Interface edits in a nanobody directed at a DUF6504 domain-containing protein

The nanobody covered a surface made largely of β-strands on a DUF6504 domain-containing protein from a Microbacteriaceae bacterium, where exposed hydrophobic side chains lay beside polar and charged ones. All structures and binding effects described here were computed, and none was measured.

Target sequence: MGRIDEAVAVLVDHEGAPTLFRWREKDYQVSSRPVRWFARAEWWAGERAHRGIGSGVLEVEMWRFLATADGSKTSFELLHNSAANSWKLLRRFE

Starting nanobody sequence: DVQLVESGGGLVQPGGSLRLSCAASESISSIKLLAWYRQGPGEQRELVAVIRAGDKLAYADSVKGRFTISRDNAKNMVYLLMSNLRPEDTAVYYCNRFSSSPWGQGTQVTVSS

The two are predicted to dock like this:
Amino acid sequence: MGRIDEAVAVLVDHEGAPTLFRWREKDYQVSSRPVRWFARAEWWAGERAHRGIGSGVLEVEMWRFLATADGSKTSFELLHNSAANSWKLLRRFE
Amino acid sequence: DVQLVESGGGLVQPGGSLRLSCAASESISSIKLLAWYRQGPGEQRELVAVIRAGDKLAYADSVKGRFTISRDNAKNMVYLLMSNLRPEDTAVYYCNRFSSSPWGQGTQVTVSS
């Protein structure tokens, strides 16, 4: 029940941290201090990264936080691909 | 309770600017979260910008640095100033309280090359 893997539009503050997002017609407000870490893009790109000439090692920004919708709090894990300027909702806990 | 009516949409060339307005039927000074959303052709409605209590702002990555949300409590207005517009900004734009219904009619913004 935890894996989702859906593109989402995430609103960021002036420092680039997630604050709000809309998923499946519900608006979520981040209600904890988000935790950020970096992961290698190769294990998020599915099967494997190609290590050919010219391909870079991409680090993707990972985020975890609590968010509130309709009074309920849920933990979310999001991926931010800064090269593609896109966000993906990866997991929901609870 | 509060009714919000969007206006100011239109046809604009890429690189152009447009200011959207959102008129409220009652005072907005006590509303903690006001937001602009948009829905492109065949797309789900998505958040674009929010103005929170204390005039704290947040934006979608796709519009950050190009769009500015603001409000004028004396006039009961919320604005979205859009600059450096791109074809992918084409959508119906909606103003609403965060996580609220119902939706207004929206205002169409078309950016044509």

Numbering is sequential along each chain and follows no antibody scheme. Initially, binder Leu47, Val50 and Ala58 covered the patch around target Leu11 and Leu20, and binder Tyr59 made a backbone-to-backbone hydrogen bond with target Val12. In CDR3, binder Phe98 lay against target Leu20, Asp27, Tyr28 and Gln29. At each step, a script edited the working design, the best so far, and the variant was compared with it.

Step 1 combined A58M, Y59V and F98H and was predicted to be strongly deleterious. The variant could not be placed reliably, so its contacts were unknown. Methionine may have crowded target Leu11 and Thr19, while histidine offered target Leu20 a more polar partner. The starting design was retained.

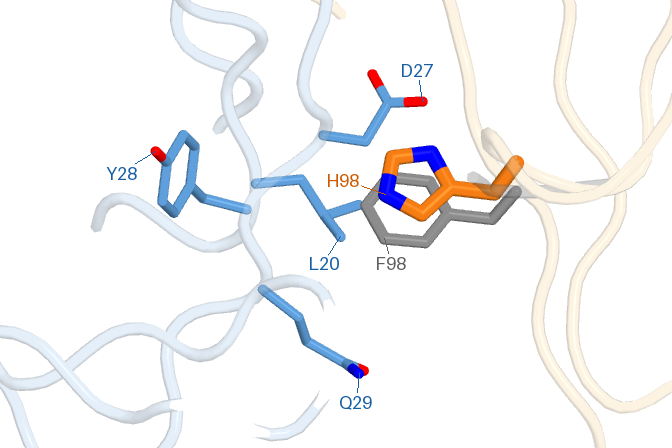
F98H, overlaid on the earlier pose, beside target Leu20, Asp27, Tyr28 and Gln29, with the old side chain gray, the new one orange and target residues blue. Each close-up shows one of several predicted models, with close polar atoms joined by dashes; the text goes by what most predictions agree on, which may be fewer bonds.

In step 2, I31V, L34M and L57I were predicted to be deleterious and were dropped. Binder positions 31 and 34 had no stable target contact before or after, and position 57 lost only a glancing touch on target Asp13. The contacts did not explain the decline.

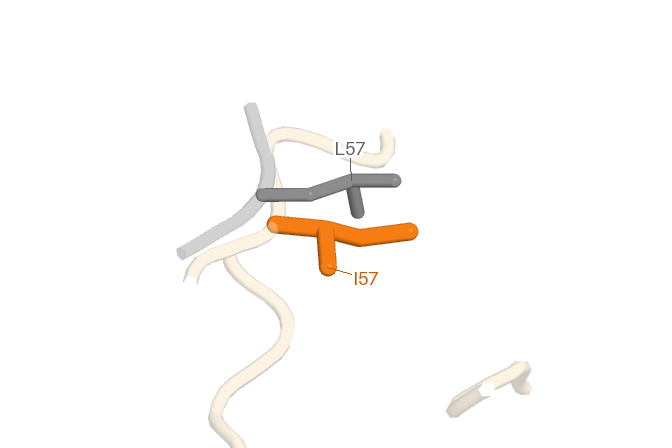
L57I, with no target residue near enough to be drawn.

R52L with Y59I, in step 3, was predicted to be strongly deleterious. No dependable binding pose emerged. Leucine could not reproduce the side-chain hydrogen bonding of binder Arg52, which had reached target Gln29, and isoleucine may have disturbed the backbone pairing with target Val12.

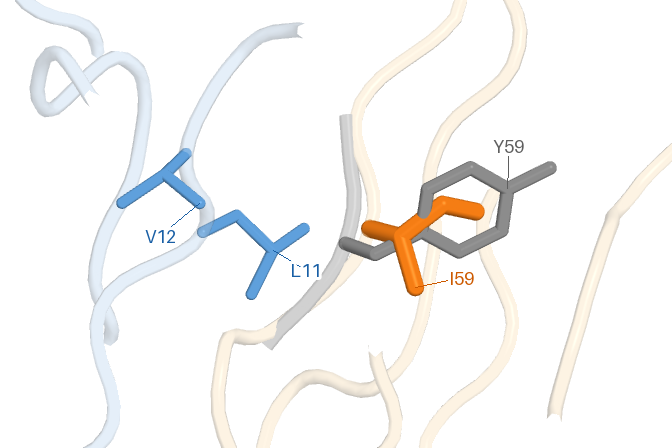
Y59I, overlaid on the earlier pose, near target Leu11 and Val12.

Step 4 introduced L33F, A58I and F98L, a set predicted to be highly deleterious. The nanobody's position became uncertain. Binder Leu33 had only grazed target Gln29, whereas Ala58 had rested against target Leu11 and Thr19, where a branched side chain may not have fitted.

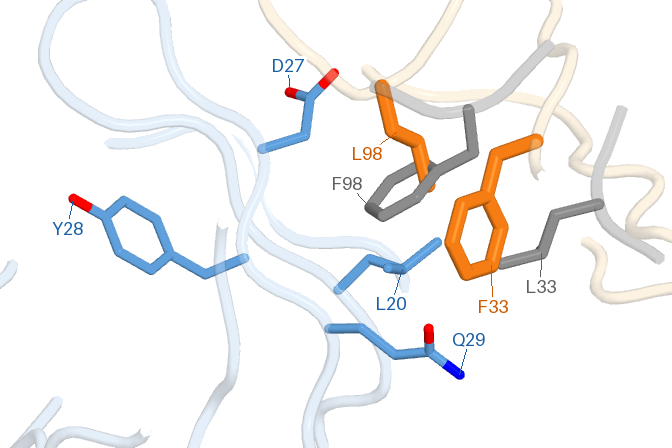
F98L and L33F with target Leu20, Asp27, Tyr28 and Gln29.

Step 5 paired L33K with F98L and was predicted to be strongly beneficial. In CDR1, Lys33 now lay against target Gln29 and hydrogen-bonded to it, while binder Arg52 lost its bond to that residue. Binder Leu98 kept the contacts with target Leu20 and Gln29 but gave up Asp27 and Tyr28, and binder Ala58 gained target Val12. Lysine's amine plausibly suited the glutamine amide, with leucine preserving hydrophobic cover, although neither edit was tested alone. Both entered the working design.

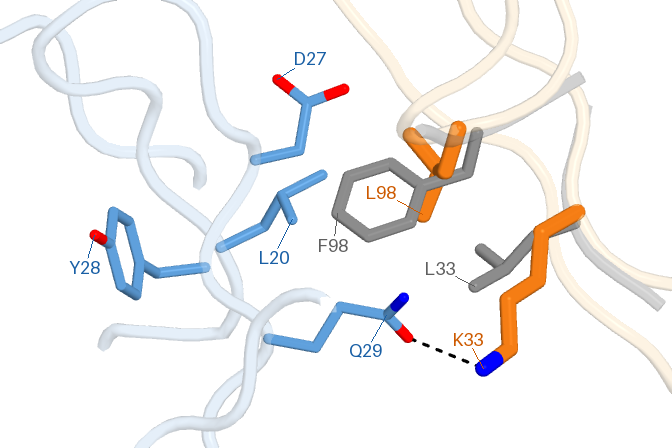
F98L and L33K with target Leu20, Asp27, Tyr28 and Gln29.

L98F and S99R followed in step 6 and were predicted to be strongly deleterious, leaving no trustworthy pose. Binder Ser99 had formed backbone-mediated hydrogen bonds with target Asp27. Although arginine complemented that aspartate in charge, its bulk, next to the restored phenylalanine, may have prevented the same close approach.

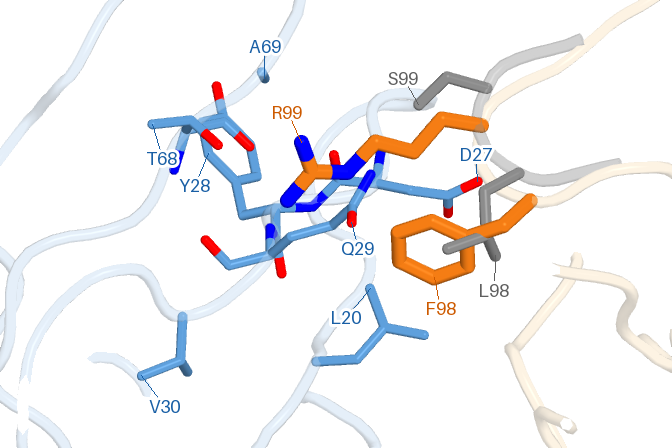
L98F and S99R, overlaid on the earlier pose, near target Leu20, Asp27, Tyr28 and Gln29.

For step 7, the combination of D55G, L57P and S100G was predicted to be severely deleterious. The complex could not be modelled with confidence. The old contacts explained little, since only binder Leu57 had even brushed the target, at Val12 and Asp13. Proline may have distorted the adjoining binder backbone, and the glycines may have loosened their loops.

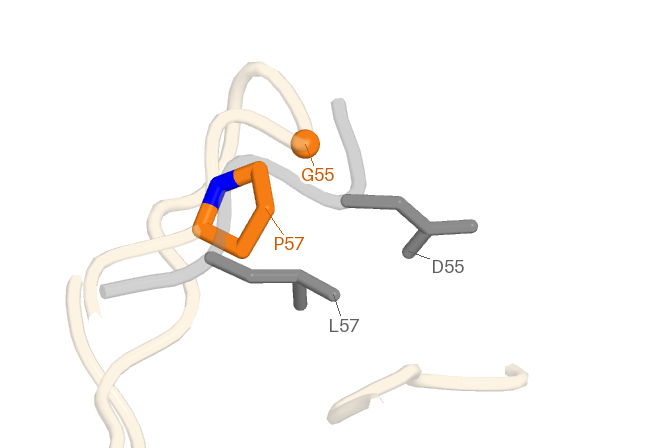
L57P and D55G, with no target residue near enough to be drawn.

Step 8, comprising L98H and S99K, was predicted to be strongly deleterious and gave no reliable arrangement of the chains. Histidine presumably covered target Leu20 less well than leucine had, and the long lysine may have upset the hydrogen bonds between binder position 99 and target Asp27.

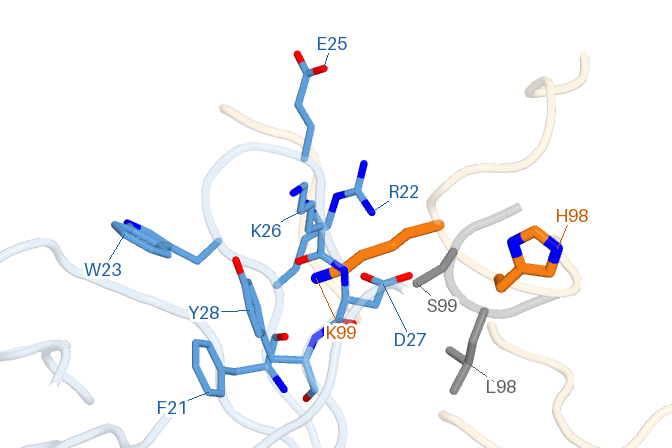
L98H and S99K, overlaid on the earlier pose, near target Arg22, Lys26, Asp27 and Tyr28.

Together, A58N, Y59W and S99M were predicted to be highly deleterious in step 9. The new contacts could not be determined. Each edit enlarged a binder residue at or beside a backbone hydrogen bond, to target Val12 or Asp27, so crowding was a possible cause.

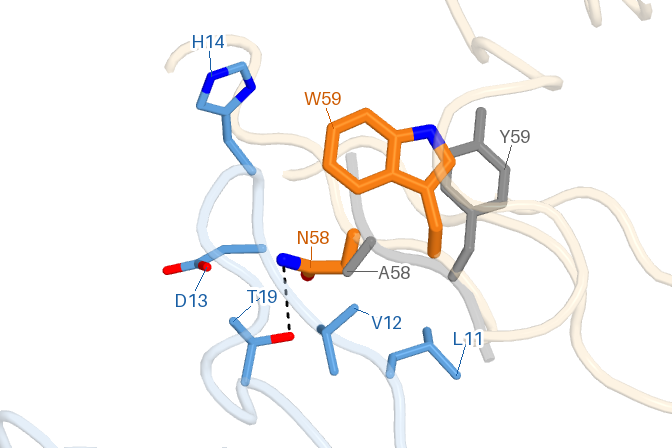
A58N and Y59W with target Leu11, Val12, Asp13, His14 and Thr19.

Step 10 made the edits K33G, R52G and A58R, which were predicted to be strongly deleterious. No convincing pose remained. The glycines removed side chains that had reached target Gln29 and Thr19, while arginine put a long, charged group where alanine had met the hydrophobic target residues Leu11 and Val12.

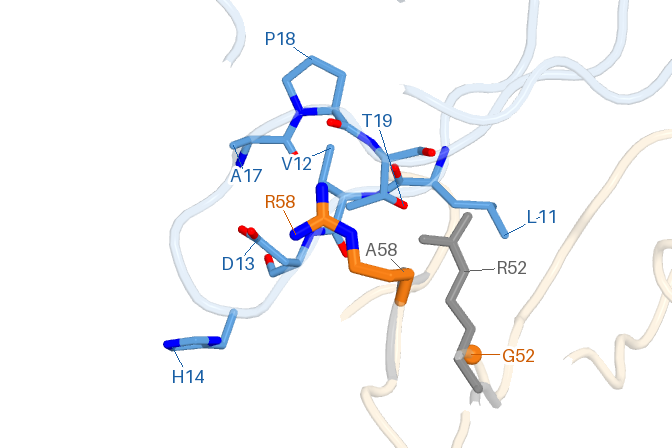
A58R and R52G, overlaid on the earlier pose, near target Leu11, Val12 and Thr19.

In step 11, K33F and L98F were predicted to be strongly deleterious. Binder Phe33 still touched target Gln29 but lacked the hydrogen bond, and Phe98 added target Asp27 to its neighbours. Binder Arg52 gained contact with target Leu20, whereas Ala58 lost target Val12 and Thr19. The aromatic packing apparently did not compensate for those losses.

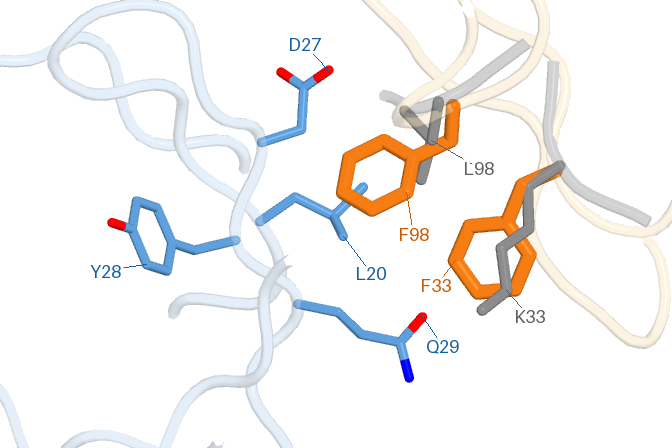
L98F and K33F with target Leu20, Asp27, Tyr28 and Gln29.

V50P, Y59F and L98V made up step 12 and were predicted to be severely deleterious, with the binding mode left unresolved. Proline may have disrupted the strand that held binder Val50 against target Leu11 and Leu20, and the shorter Val98 may have fallen short of target Leu20.

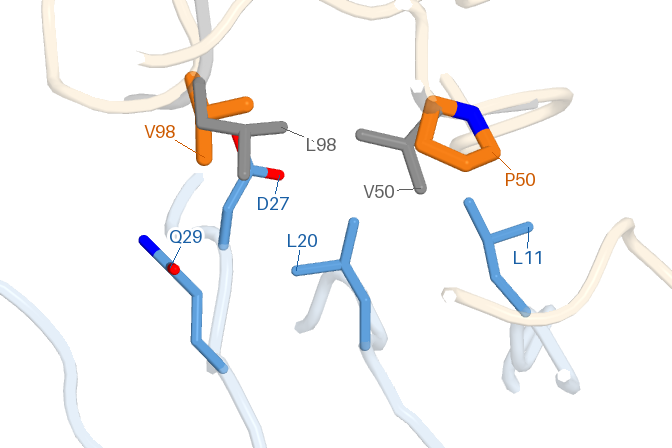
L98V and V50P, overlaid on the earlier pose, near target Leu11, Leu20, Asp27 and Gln29.

Step 13 placed R52S, A53S and D55G in CDR2 and was predicted to be beneficial. Binder Arg52 had touched target Thr19 and bonded to its backbone, but none of the new residues made a lasting target contact. Binder Leu98 gained target Asp27, Lys33 kept its hydrogen bond to target Gln29 but lost its packing there, and binder Arg45 lost a backbone hydrogen bond to target Arg22. These changes did not readily explain the gain, which may have come from the loop's conformation. All three edits joined the working design.

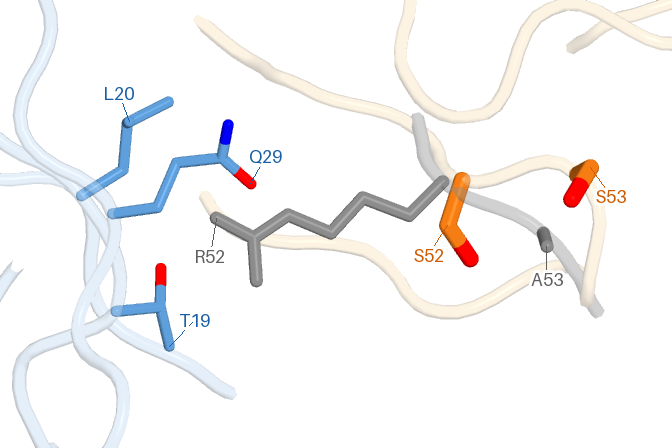
R52S and A53S with target Thr19, Leu20 and Gln29.

L57K, A58M and L98Y, in step 14, were predicted to be strongly deleterious. The pose shifted. Binder Lys57 stayed peripheral, Met58 exchanged target Val12 for Leu20, and Tyr98 hydrogen-bonded to target Asp27 but left Gln29. New contacts formed with target Gly16, Thr19 and Arg22, yet binder Tyr37 lost its hold on target Arg22 and Asp27. The larger side chains may have levered the framework away.

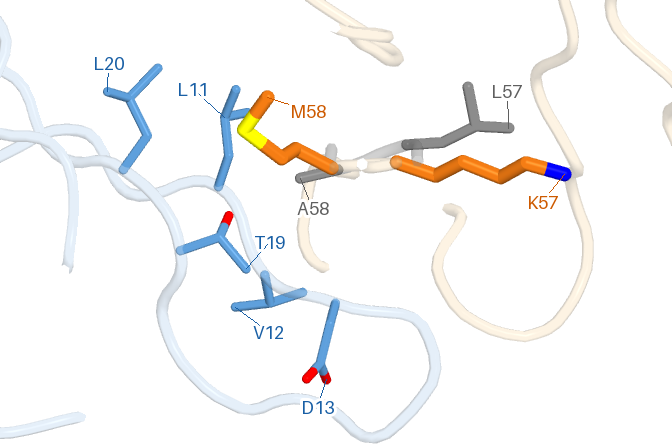
A58M and L57K with target Leu11, Val12, Asp13, Thr19 and Leu20.

Step 15 joined K33L to A58V, a pair predicted to be highly deleterious. No secure placement was found. Leucine could not donate lysine's hydrogen bond to target Gln29, and even valine may have been too large for the space beside target Leu11, Val12 and Thr19.

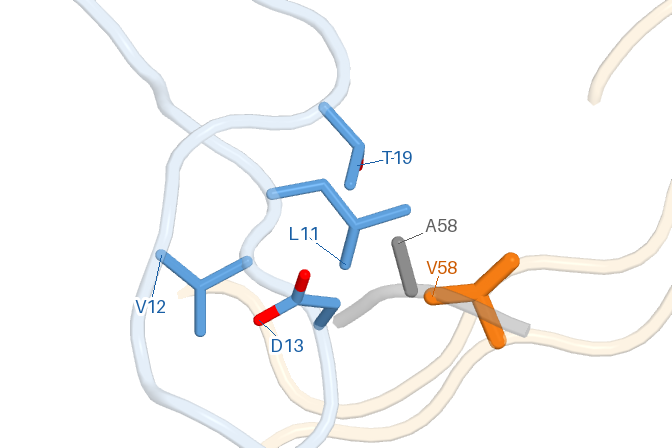
A58V with target Leu11, Val12, Asp13 and Thr19.

With L57I, Y59K and L98N, step 16 was predicted to be strongly deleterious, and the interface was left undefined. Asparagine was probably a poor substitute for leucine against target Leu20. Losing the ring of binder Tyr59 may also have unsettled the strand paired with target Val12.

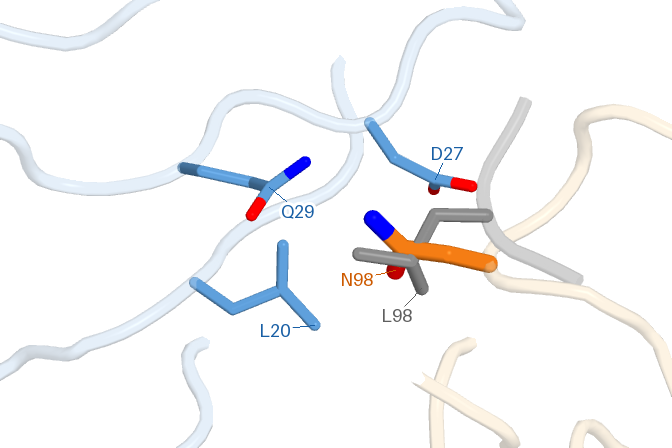
L98N, overlaid on the earlier pose, near target Leu20, Asp27 and Gln29.

In step 17, Y59P, L98K and S99F were predicted to be severely deleterious and yielded no credible pose. Proline removed the backbone amide hydrogen at the position paired with target Val12. Lysine brought charge to the position covering target Leu20, and phenylalanine added bulk beside target Asp27. Any of these could have contributed.

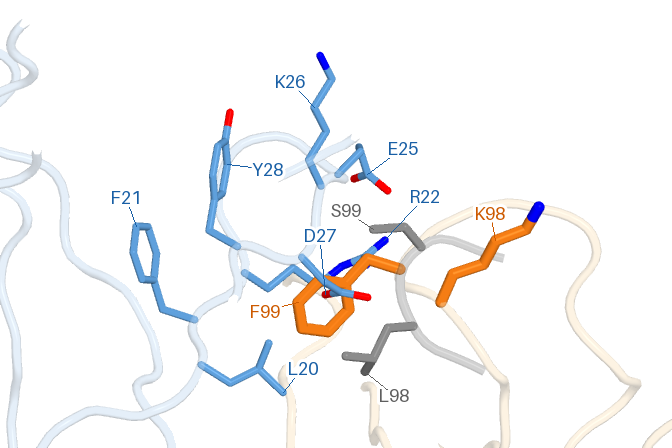
L98K and S99F, overlaid on the earlier pose, near target Leu20, Arg22 and Asp27.

The edits of step 18, K33R, A58P and Y59K, were predicted to be strongly deleterious. The nanobody had no well-defined position. Arginine could in principle still have bonded to target Gln29, so disruption of the binder segment along target Val12 seemed the likelier cause.

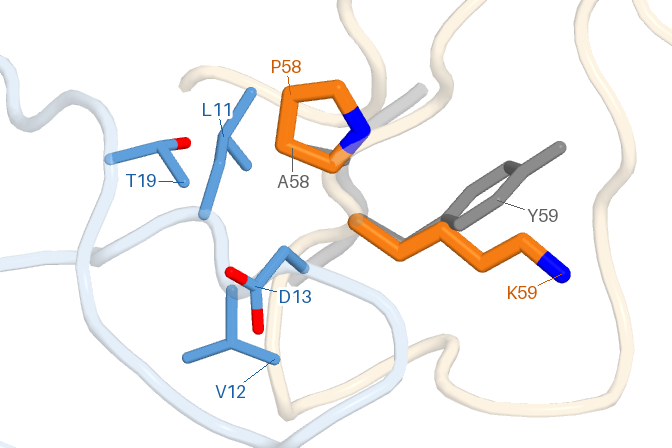
A58P and Y59K, overlaid on the earlier pose, near target Leu11, Val12, Asp13 and Thr19.

Step 19 brought L57M, A58W and S99R and was predicted to be highly deleterious, without a reliable model of the contacts. Binder Ala58 and Ser99 had sat close to target Leu11 and Asp27, respectively, and their much larger replacements may have held the surfaces apart.

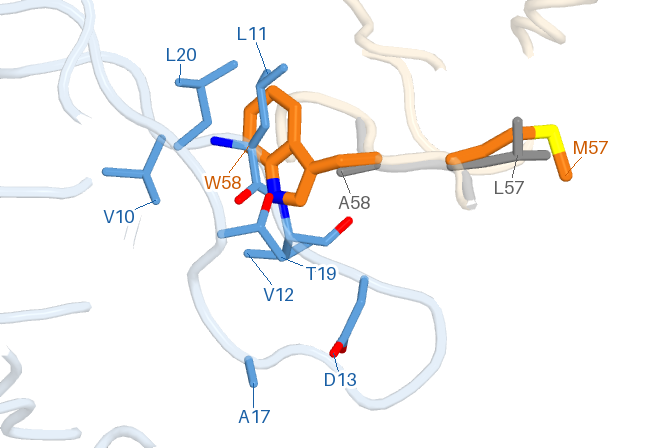
A58W and L57M, overlaid on the earlier pose, near target Leu11, Val12, Asp13 and Thr19.

The best design was that of step 13, carrying L33K, R52S, A53S, D55G and F98L. Relative to the start, these edits together were predicted to be strongly beneficial, and the interface was modelled with confidence.

Final nanobody sequence: DVQLVESGGGLVQPGGSLRLSCAASESISSIKKLAWYRQGPGEQRELVAVISSGGKLAYADSVKGRFTISRDNAKNMVYLLMSNLRPEDTAVYYCNRLSSSPWGQGTQVTVSS

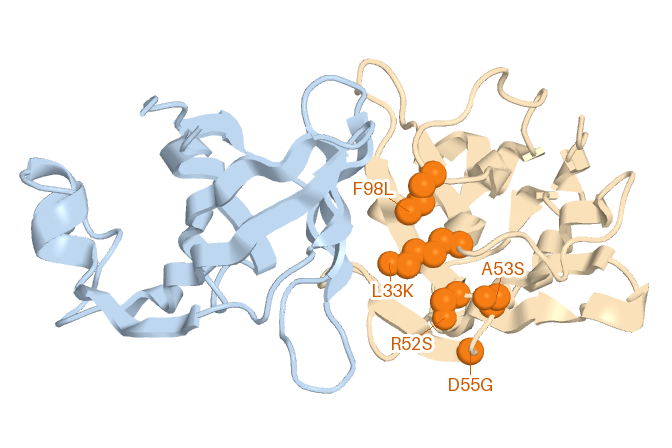
The whole final complex, with the target pale blue, the binder pale orange and side chains that differ from the start as orange spheres.

Overall, the predictions favored hydrophobic cover of target Leu11 and Leu20 by binder Leu47, Val50, Ala58 and Leu98, surrounded by hydrogen bonds. Those bonds ran from binder Lys33 to target Gln29, from binder Tyr37 and Ser99 to target Asp27, from binder Asp61 to target His80 and Trp87, and between the backbones of binder Tyr59 and target Val12. Binder Lys64 also rested on target Val12. Framework positions 37, 47, 61 and 64 were never edited, so their roles were inferred from contacts alone.

The favored binder combined a flexible hydrogen-bond donor at position 33 with a medium-sized aliphatic side chain at 98, kept small residues at 58 and 99 and tyrosine at 59, and carried serines at 52 and 53 with glycine at 55. The predictions disfavored variants with more bulk at 58 or 99, polar or aromatic replacements for Leu98, substitutes for Lys33 or Tyr59, or proline in the CDR2 strands. Because every step changed several residues, these preferences applied to combinations and remained tentative for any single position.